Shaping a minibinder against dihydrofolate reductase

An arginine on one helix of dihydrofolate reductase, an enzyme of folate metabolism, lies among the aromatic and acidic side chains of a 69-residue helical minibinder. Nearby, the binder's C-terminal tail runs along the enzyme's loops. All structures and binding effects described here come from computation, and none has been measured in a laboratory.

The target sequence is: MDIIVSVDENWGIGNNGQLLTKISADLKRFRKMTTNNIIIMGRKTLESFPEGKPLPNRINIVMTHSQEYTCEGVKVCHNIQEVLKTISKETKKYVFIIGGESIYQQFLPYCERAYVTKIYQTFVADTYFKNLDKDYHWKLIEQLPMQEEEGIKYAYLTYENQQYQQNAVKKKIV

The starting binder is: MAKRYKDLTPEEKKLVRRVFYFFEEIEAAKDDPELKAKYEREFERFMRENNLTEKEAEALYARYFPRAF

The two are predicted to dock like this:
Amino acid sequence: MDIIVSVDENWGIGNNGQLLTKISADLKRFRKMTTNNIIIMGRKTLESFPEGKPLPNRINIVMTHSQEYTCEGVKVCHNIQEVLKTISKETKKYVFIIGGESIYQQFLPYCERAYVTKIYQTFVADTYFKNLDKDYHWKLIEQLPMQEEEGIKYAYLTYENQQYQQNAVKKKIV
Amino acid sequence: MAKRYKDLTPEEKKLVRRVFYFFEEIEAAKDDPELKAKYEREFERFMRENNLTEKEAEALYARYFPRAF
Repeated sequence: MDIIVSVDENWGIGNNGQLLTKISADLKRFRKMTTNNIIIMGRKTLESFPEGKPLPNRINIVMTHSQEYTCEGVKVCHNIQEVLKTISKETKKYVFIIGGESIYQQFLPYCERAYVTKIYQTFVADTYFKNLDKDYHWKLIEQLPMQEEEGIKYAYLTYENQQYQQNAVKKKIV
Repeated sequence: MAKRYKDLTPEEKKLVRRVFYFFEEIEAAKDDPELKAKYEREFERFMRENNLTEKEAEALYARYFPRAF
């Protein structure tokens, strides 16, 4: 499992249920990475999609504690163990955690890589991703050249979980 | 356009859904050149009929396509 997230200078991800800013190239990259793969999200993230419908050409998984939640074309899971069982059937697909804040927090220990779009501005934010530069389990392994769109500077960073195999063994025991 | 998706008119929602459809299907067809080219031609026609540039269509996609919260 891997993470896809866009963060500002303070690792903010959202404000009042909205992205901090929208970068067309970053959204295009998200589409390219996730198409024909698996995406895992919270209910609020799915409900923010156009018409509240799952994204086409992907396996959409929603993790929620609600036993009553259903959505056509969505695989609903109620805990991480159910998610892990569900994705084990798809050996040829990548698996991406796409948010929100609570889902990122819960899945972070189970992820091998984090694909982080770092936006070099500070926005007002009320939701955050963990600062991976302050987490000793995570190492920056790639930084692509700085890009700019409409005055907004950003870069694509790749972080790697240094304890991924250890966490995967722990996951199998639990 | 400062409007949220839910506050769009039915016509505006239809336009946004068609833009979304084309970007998604073109990407899904990336390994099928004939199918990809068919969708690209259809998208070009759609954009002409609606007086959209590719940049404007990308902006609509970016504005209404959600990411993480």

That arginine is target R31. Each step makes substitutions in the binder and compares the result with the baseline, the best design up to that point.

Problem 1. What happens when F20Y, A28P and F69P are made together?

Solution. The variant ranks worse and has no reliable pose. In the baseline, binder F20 makes no lasting contact, A28 rests on target N57, and the terminal F69 on target G17. Proline could disturb the first helix at position 28, but no single substitution can be blamed.

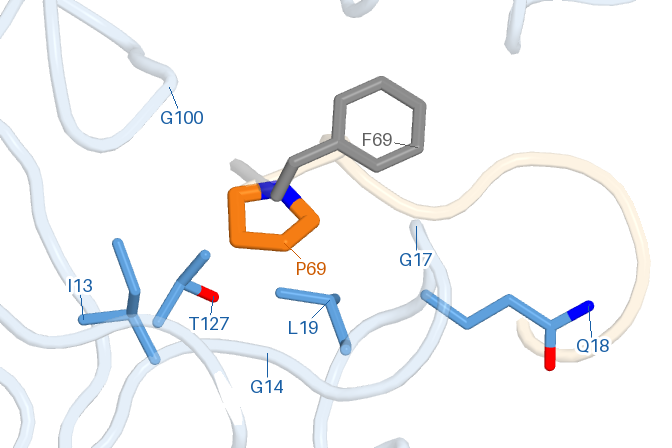
F69P is shown near target I13, G17 and L19, with the old side chain gray, the new one orange and the target's residues blue. In every panel, a dashed line is a polar contact in that particular model; only those that persist from model to model count as bonds in the text.

Problem 2. How does A62R, in the third helix, fare?

Solution. It is disfavored by the calculation. The alanine lies against target S24, whereas the arginine variant cannot be placed with confidence. A long side chain may not fit here.

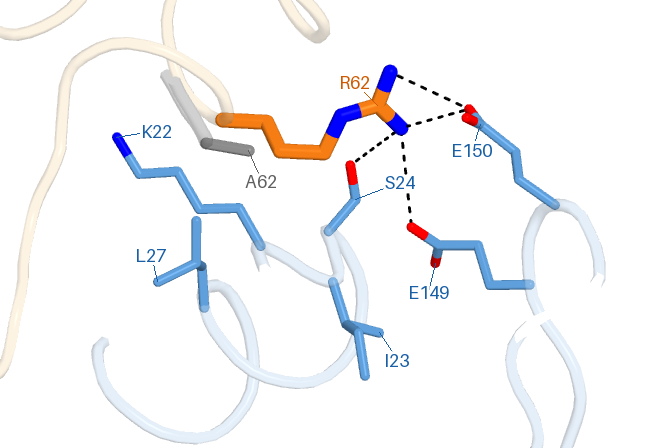
A62R is shown near target K22, S24 and L27.

Problem 3. What does F69Y do at the end of the tail?

Solution. Computed binding is about unchanged, and the baseline stays. Tyrosine keeps the contact with target G17 and also reaches I13, so the added hydroxyl seems tolerated without being useful.

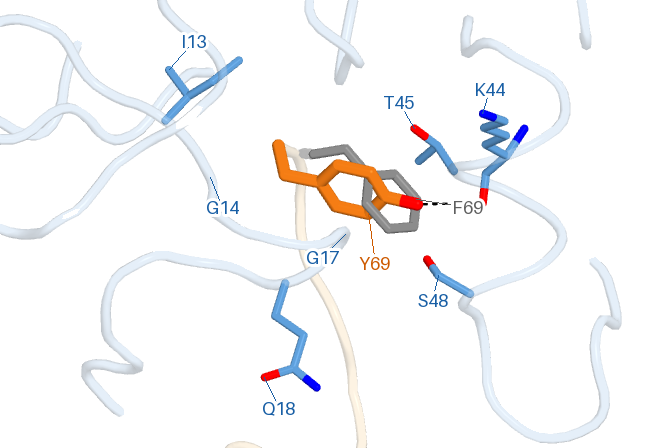
F69Y is shown with target I13, G17 and Q18.

Problem 4. What about F69H?

Solution. This is a poorer predicted binder. The phenylalanine's contact with target G17 gives way to an uncertain pose, so the contacts cannot say why histidine fares differently from tyrosine.

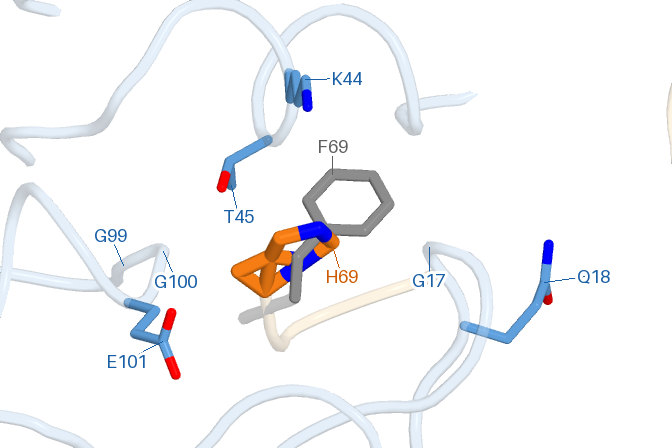
F69H is shown near target G17, T45 and G100.

Problem 5. How do F20M, E25R and R67E perform together?

Solution. Computed binding goes down, and no dependable pose emerges. Binder F20 has no steady partner, but E25 hydrogen-bonds to target N57. The tail's R67 hydrogen-bonds to target S6, forms a salt bridge with D26 and lies on L27 and F30. Reversing its charge near an aspartate is a plausible cause, though it is not tested alone.

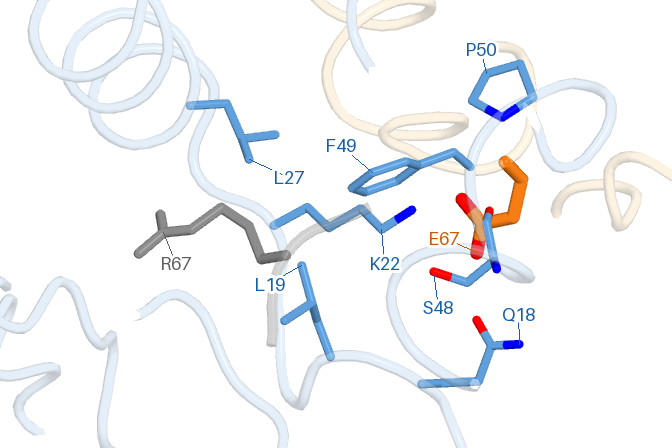
R67E is shown near target L19, K22 and L27, with the variant laid onto the earlier design's pose.

Problem 6. What is the effect of E25D in the first helix?

Solution. The design ranks about level and is not adopted. The shorter acid still hydrogen-bonds to target N57, suggesting that either length serves. Binder Y21 gains contact with target P56, while F65 leaves target L55.

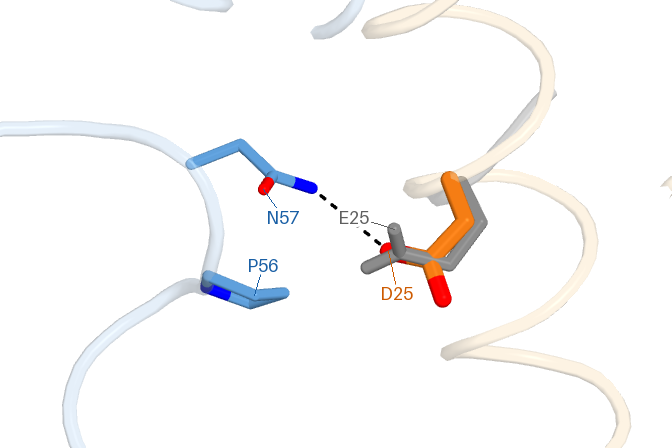
E25D is shown with target P56 and N57.

Problem 7. How does A59K, in the third helix, fare?

Solution. It ranks better and becomes the baseline. Alanine has no regular partner, while lysine reaches target E150 and forms a salt bridge. This new charge pair probably accounts for the gain.

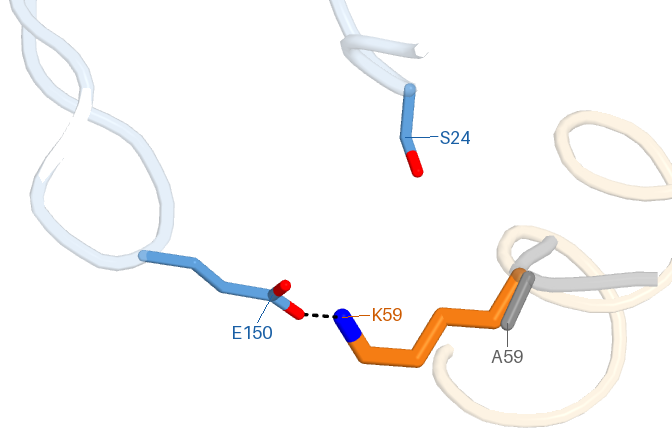
A59K is shown with target S24 and E150.

Problem 8. What follows from E24I in the first helix?

Solution. Computed binding drops sharply, leaving no trustworthy pose. The glutamate lies against target R31 and P56 and forms a salt bridge with R58. Isoleucine cannot pair with a charge, which likely matters between two arginines.

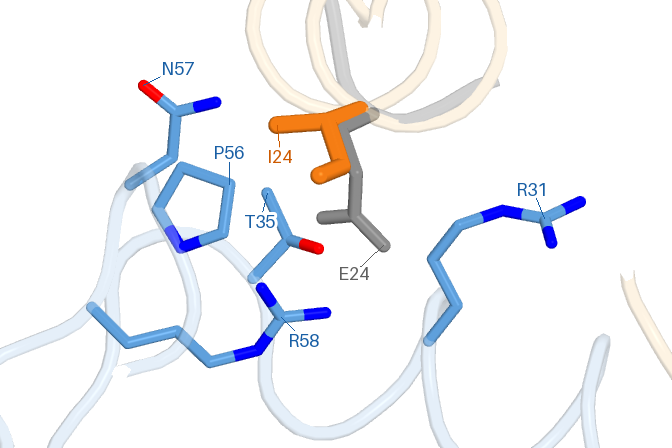
E24I is shown near target R31, P56 and R58, with the variant laid onto the earlier design's pose.

Problem 9. What do E25K, Y61W and F69V achieve together?

Solution. The ranking hardly moves, so the baseline stands. Lysine trades the hydrogen bond to target N57 for a glancing touch. In the third helix, tryptophan extends the tyrosine's contact with target R31 to L27 and K28. Valine shifts from target G17 to K44 and T45, and binder R67 loses its bond to target S6. Gains and losses may cancel.

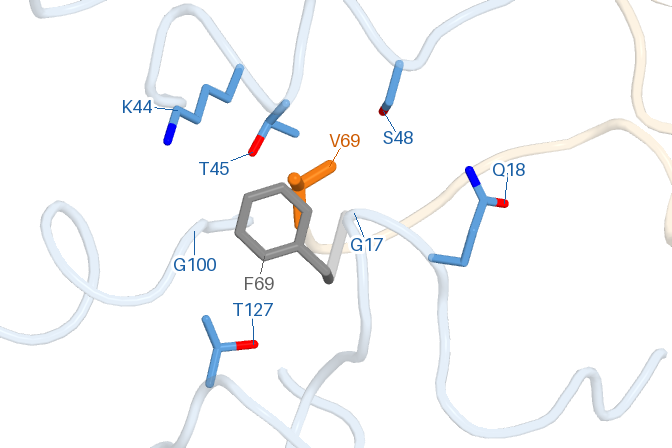
F69V is shown with target G17, K44 and T45.

Problem 10. How does A28E fare?

Solution. The variant ranks far worse, and its pose is uncertain. In this baseline, the alanine touches target N57 while its backbone hydrogen-bonds to target N36. Such a close approach probably leaves little room for glutamate.

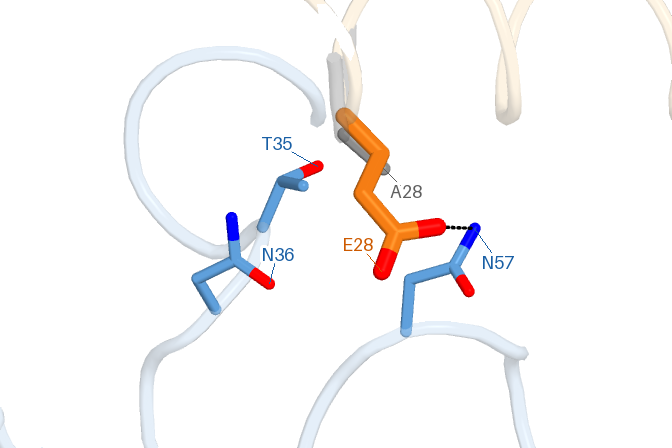
A28E is shown near target T35, N36 and N57.

Problem 11. What comes of combining E54L, A62L and F69Y?

Solution. The calculation disfavors the set. Position 54, in the third helix, stays clear of the target. L62 keeps target S24 and adds K22 and L27, and Y69 moves from target G17 to I13 and L19. However, the salt bridge from binder K59 to target E150 is lost. Bulk at 62 may displace it, though the substitutions are not separated here.

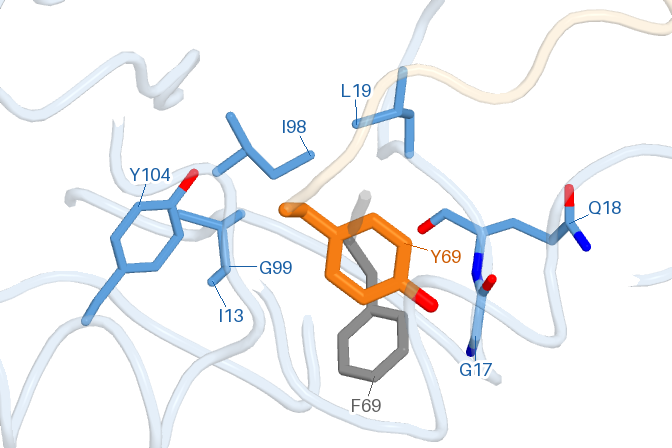
F69Y is shown with target I13, G17 and L19.

Problem 12. How does F69Y alone fare now that K59 is present?

Solution. Computed binding stays much the same, and F69 is retained. Tyrosine leaves target G17 and only grazes L19 and Y104. Binder F65 gains target F30, while A28 loses its bond to target N36. The ring's different placement from step 3 suggests a loosely held terminus.

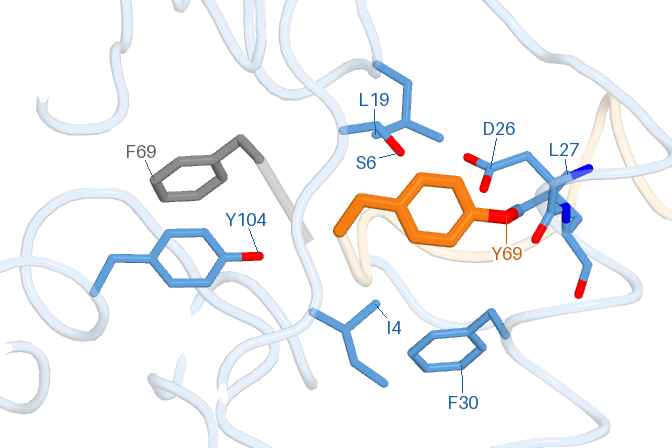
F69Y is shown near target L19, F30 and Y104, with the old binder laid onto the new pose.

Problem 13. What does P66D do within the tail?

Solution. It gives a far better predicted binder and is carried forward. Proline rests on target P50, whereas aspartate merely brushes target Q18, L19, K22, S48 and F49. Its neighbors shift too. Binder F65 gains a backbone hydrogen bond to target K22 and packing against L27 and F30, while R67 lets go of target S6, L19 and L27. Removing proline's rigid ring may let the tail settle better, and an acid may suit the nearby lysine.

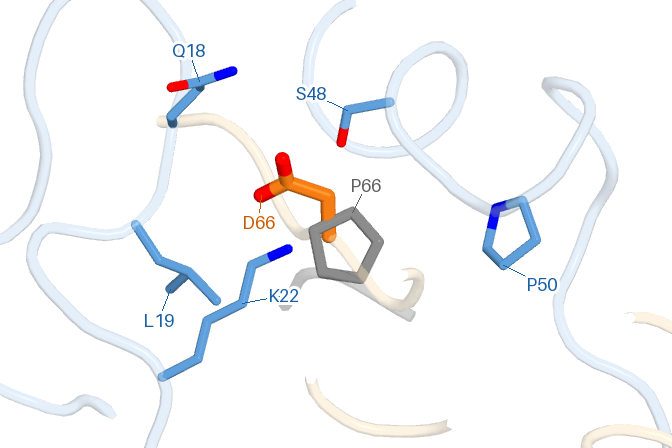
P66D is shown with target Q18, K22 and P50.

Problem 14. What happens with A28L?

Solution. The calculation strongly disfavors it. Leucine keeps target N57 and adds T35, but the backbone bond to target N36 disappears, and binder F65 loses target P50. Together with A28E, this points to size as the difficulty, whether the side chain is charged or oily.

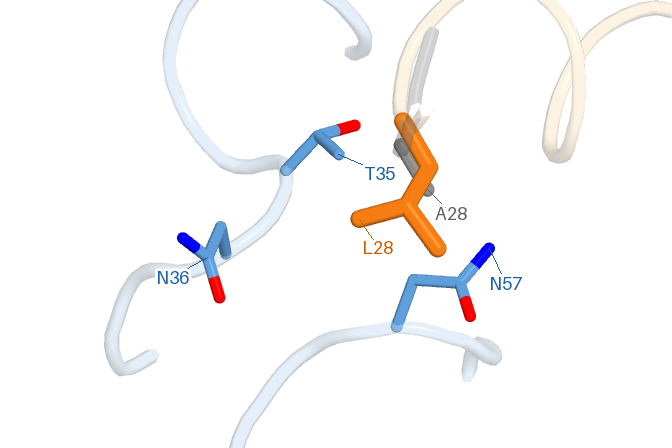
A28L is shown with target T35, N36 and N57.

Problem 15. How do F23L, K30R and F69N perform together?

Solution. Computed binding goes up, and all three enter the baseline. In the first helix, L23 keeps the phenylalanine's contact with target R31. In the following loop, K30 only skims the target, but R30 hydrogen-bonds to the backbone of target K32 and T35. F69, by now lying against target I13, L19, G99, G100 and Y104, becomes an asparagine that touches I13 and hydrogen-bonds to its backbone. Its own backbone bonds to that of target E101. The new hydrogen bonds may explain the gain, but the credit cannot be divided.

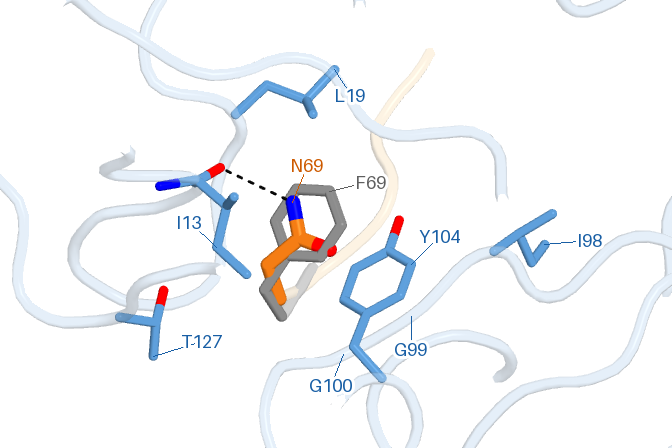
F69N is shown with target I13, G100 and Y104.

Problem 16. What is the effect of A62I?

Solution. The design ranks worse. Like leucine in step 11, isoleucine keeps target S24, adds K22 and L27, and is accompanied by loss of the bridge from binder K59 to target E150. Binder L23 also leaves target R31, and F65 leaves target F49. Added bulk here appears to cost contacts elsewhere.

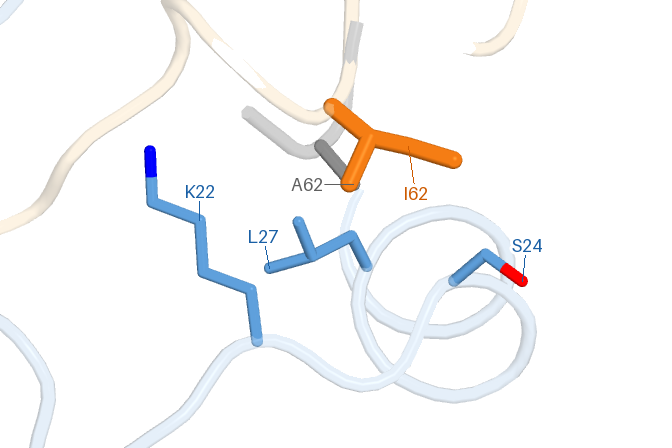
A62I is shown with target K22, S24 and L27.

Problem 17. How does R17I, in the first helix, fare?

Solution. Computed binding falls. Arginine lies against target E51 and forms a salt bridge with it, while isoleucine scarcely reaches target P50 or E51. Losing both reach and charge is the likely cause.

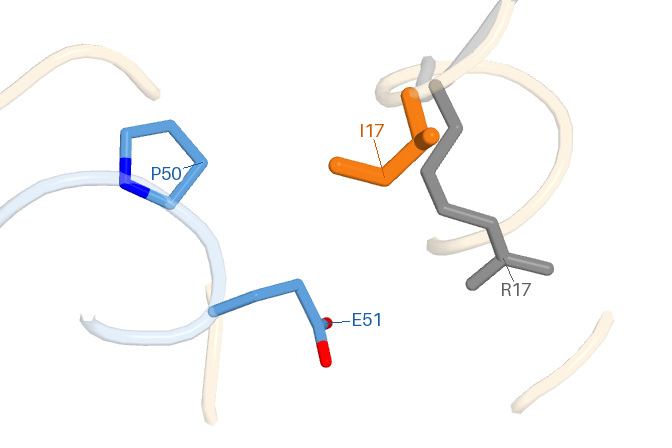
R17I is shown with target P50 and E51.

The best design comes from step 15 and carries F23L, K30R, A59K, P66D and F69N. It ranks far better than the start, and its predicted interface is confident.

Its sequence is: MAKRYKDLTPEEKKLVRRVFYFLEEIEAARDDPELKAKYEREFERFMRENNLTEKEAEKLYARYFDRAN

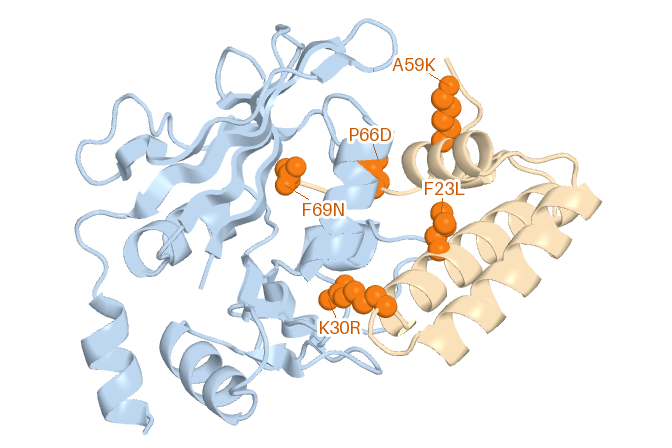
The final complex is shown with the target pale blue, the binder pale orange and the side chains that differ from the start as orange spheres.

The predictions favor complementary charges: an acid at binder 24 for target R58, and long basic side chains at binder 17 and 59 for target E51 and E150. Around target R31, binder L23, E27 and Y61 supply packing, and E58 adds a salt bridge. Either acid serves at binder 25, facing target N57.

In the tail, the calculation prefers aspartate to proline at 66, and in the final model this aspartate pairs with target K22. Binder F65 covers a hydrophobic patch of target L27, F30, F49, P50 and L55, while R67 hydrogen-bonds to target I98 and Y104. Backbone-binding polar side chains at binder 30 and 69 are favored as part of a set that includes L23.

The predictions argue against histidine at 69, against replacing the charges at 17 and 24 with isoleucine, and against enlarging the alanines at 28 and 62, where extra local contact accompanies poorer computed binding.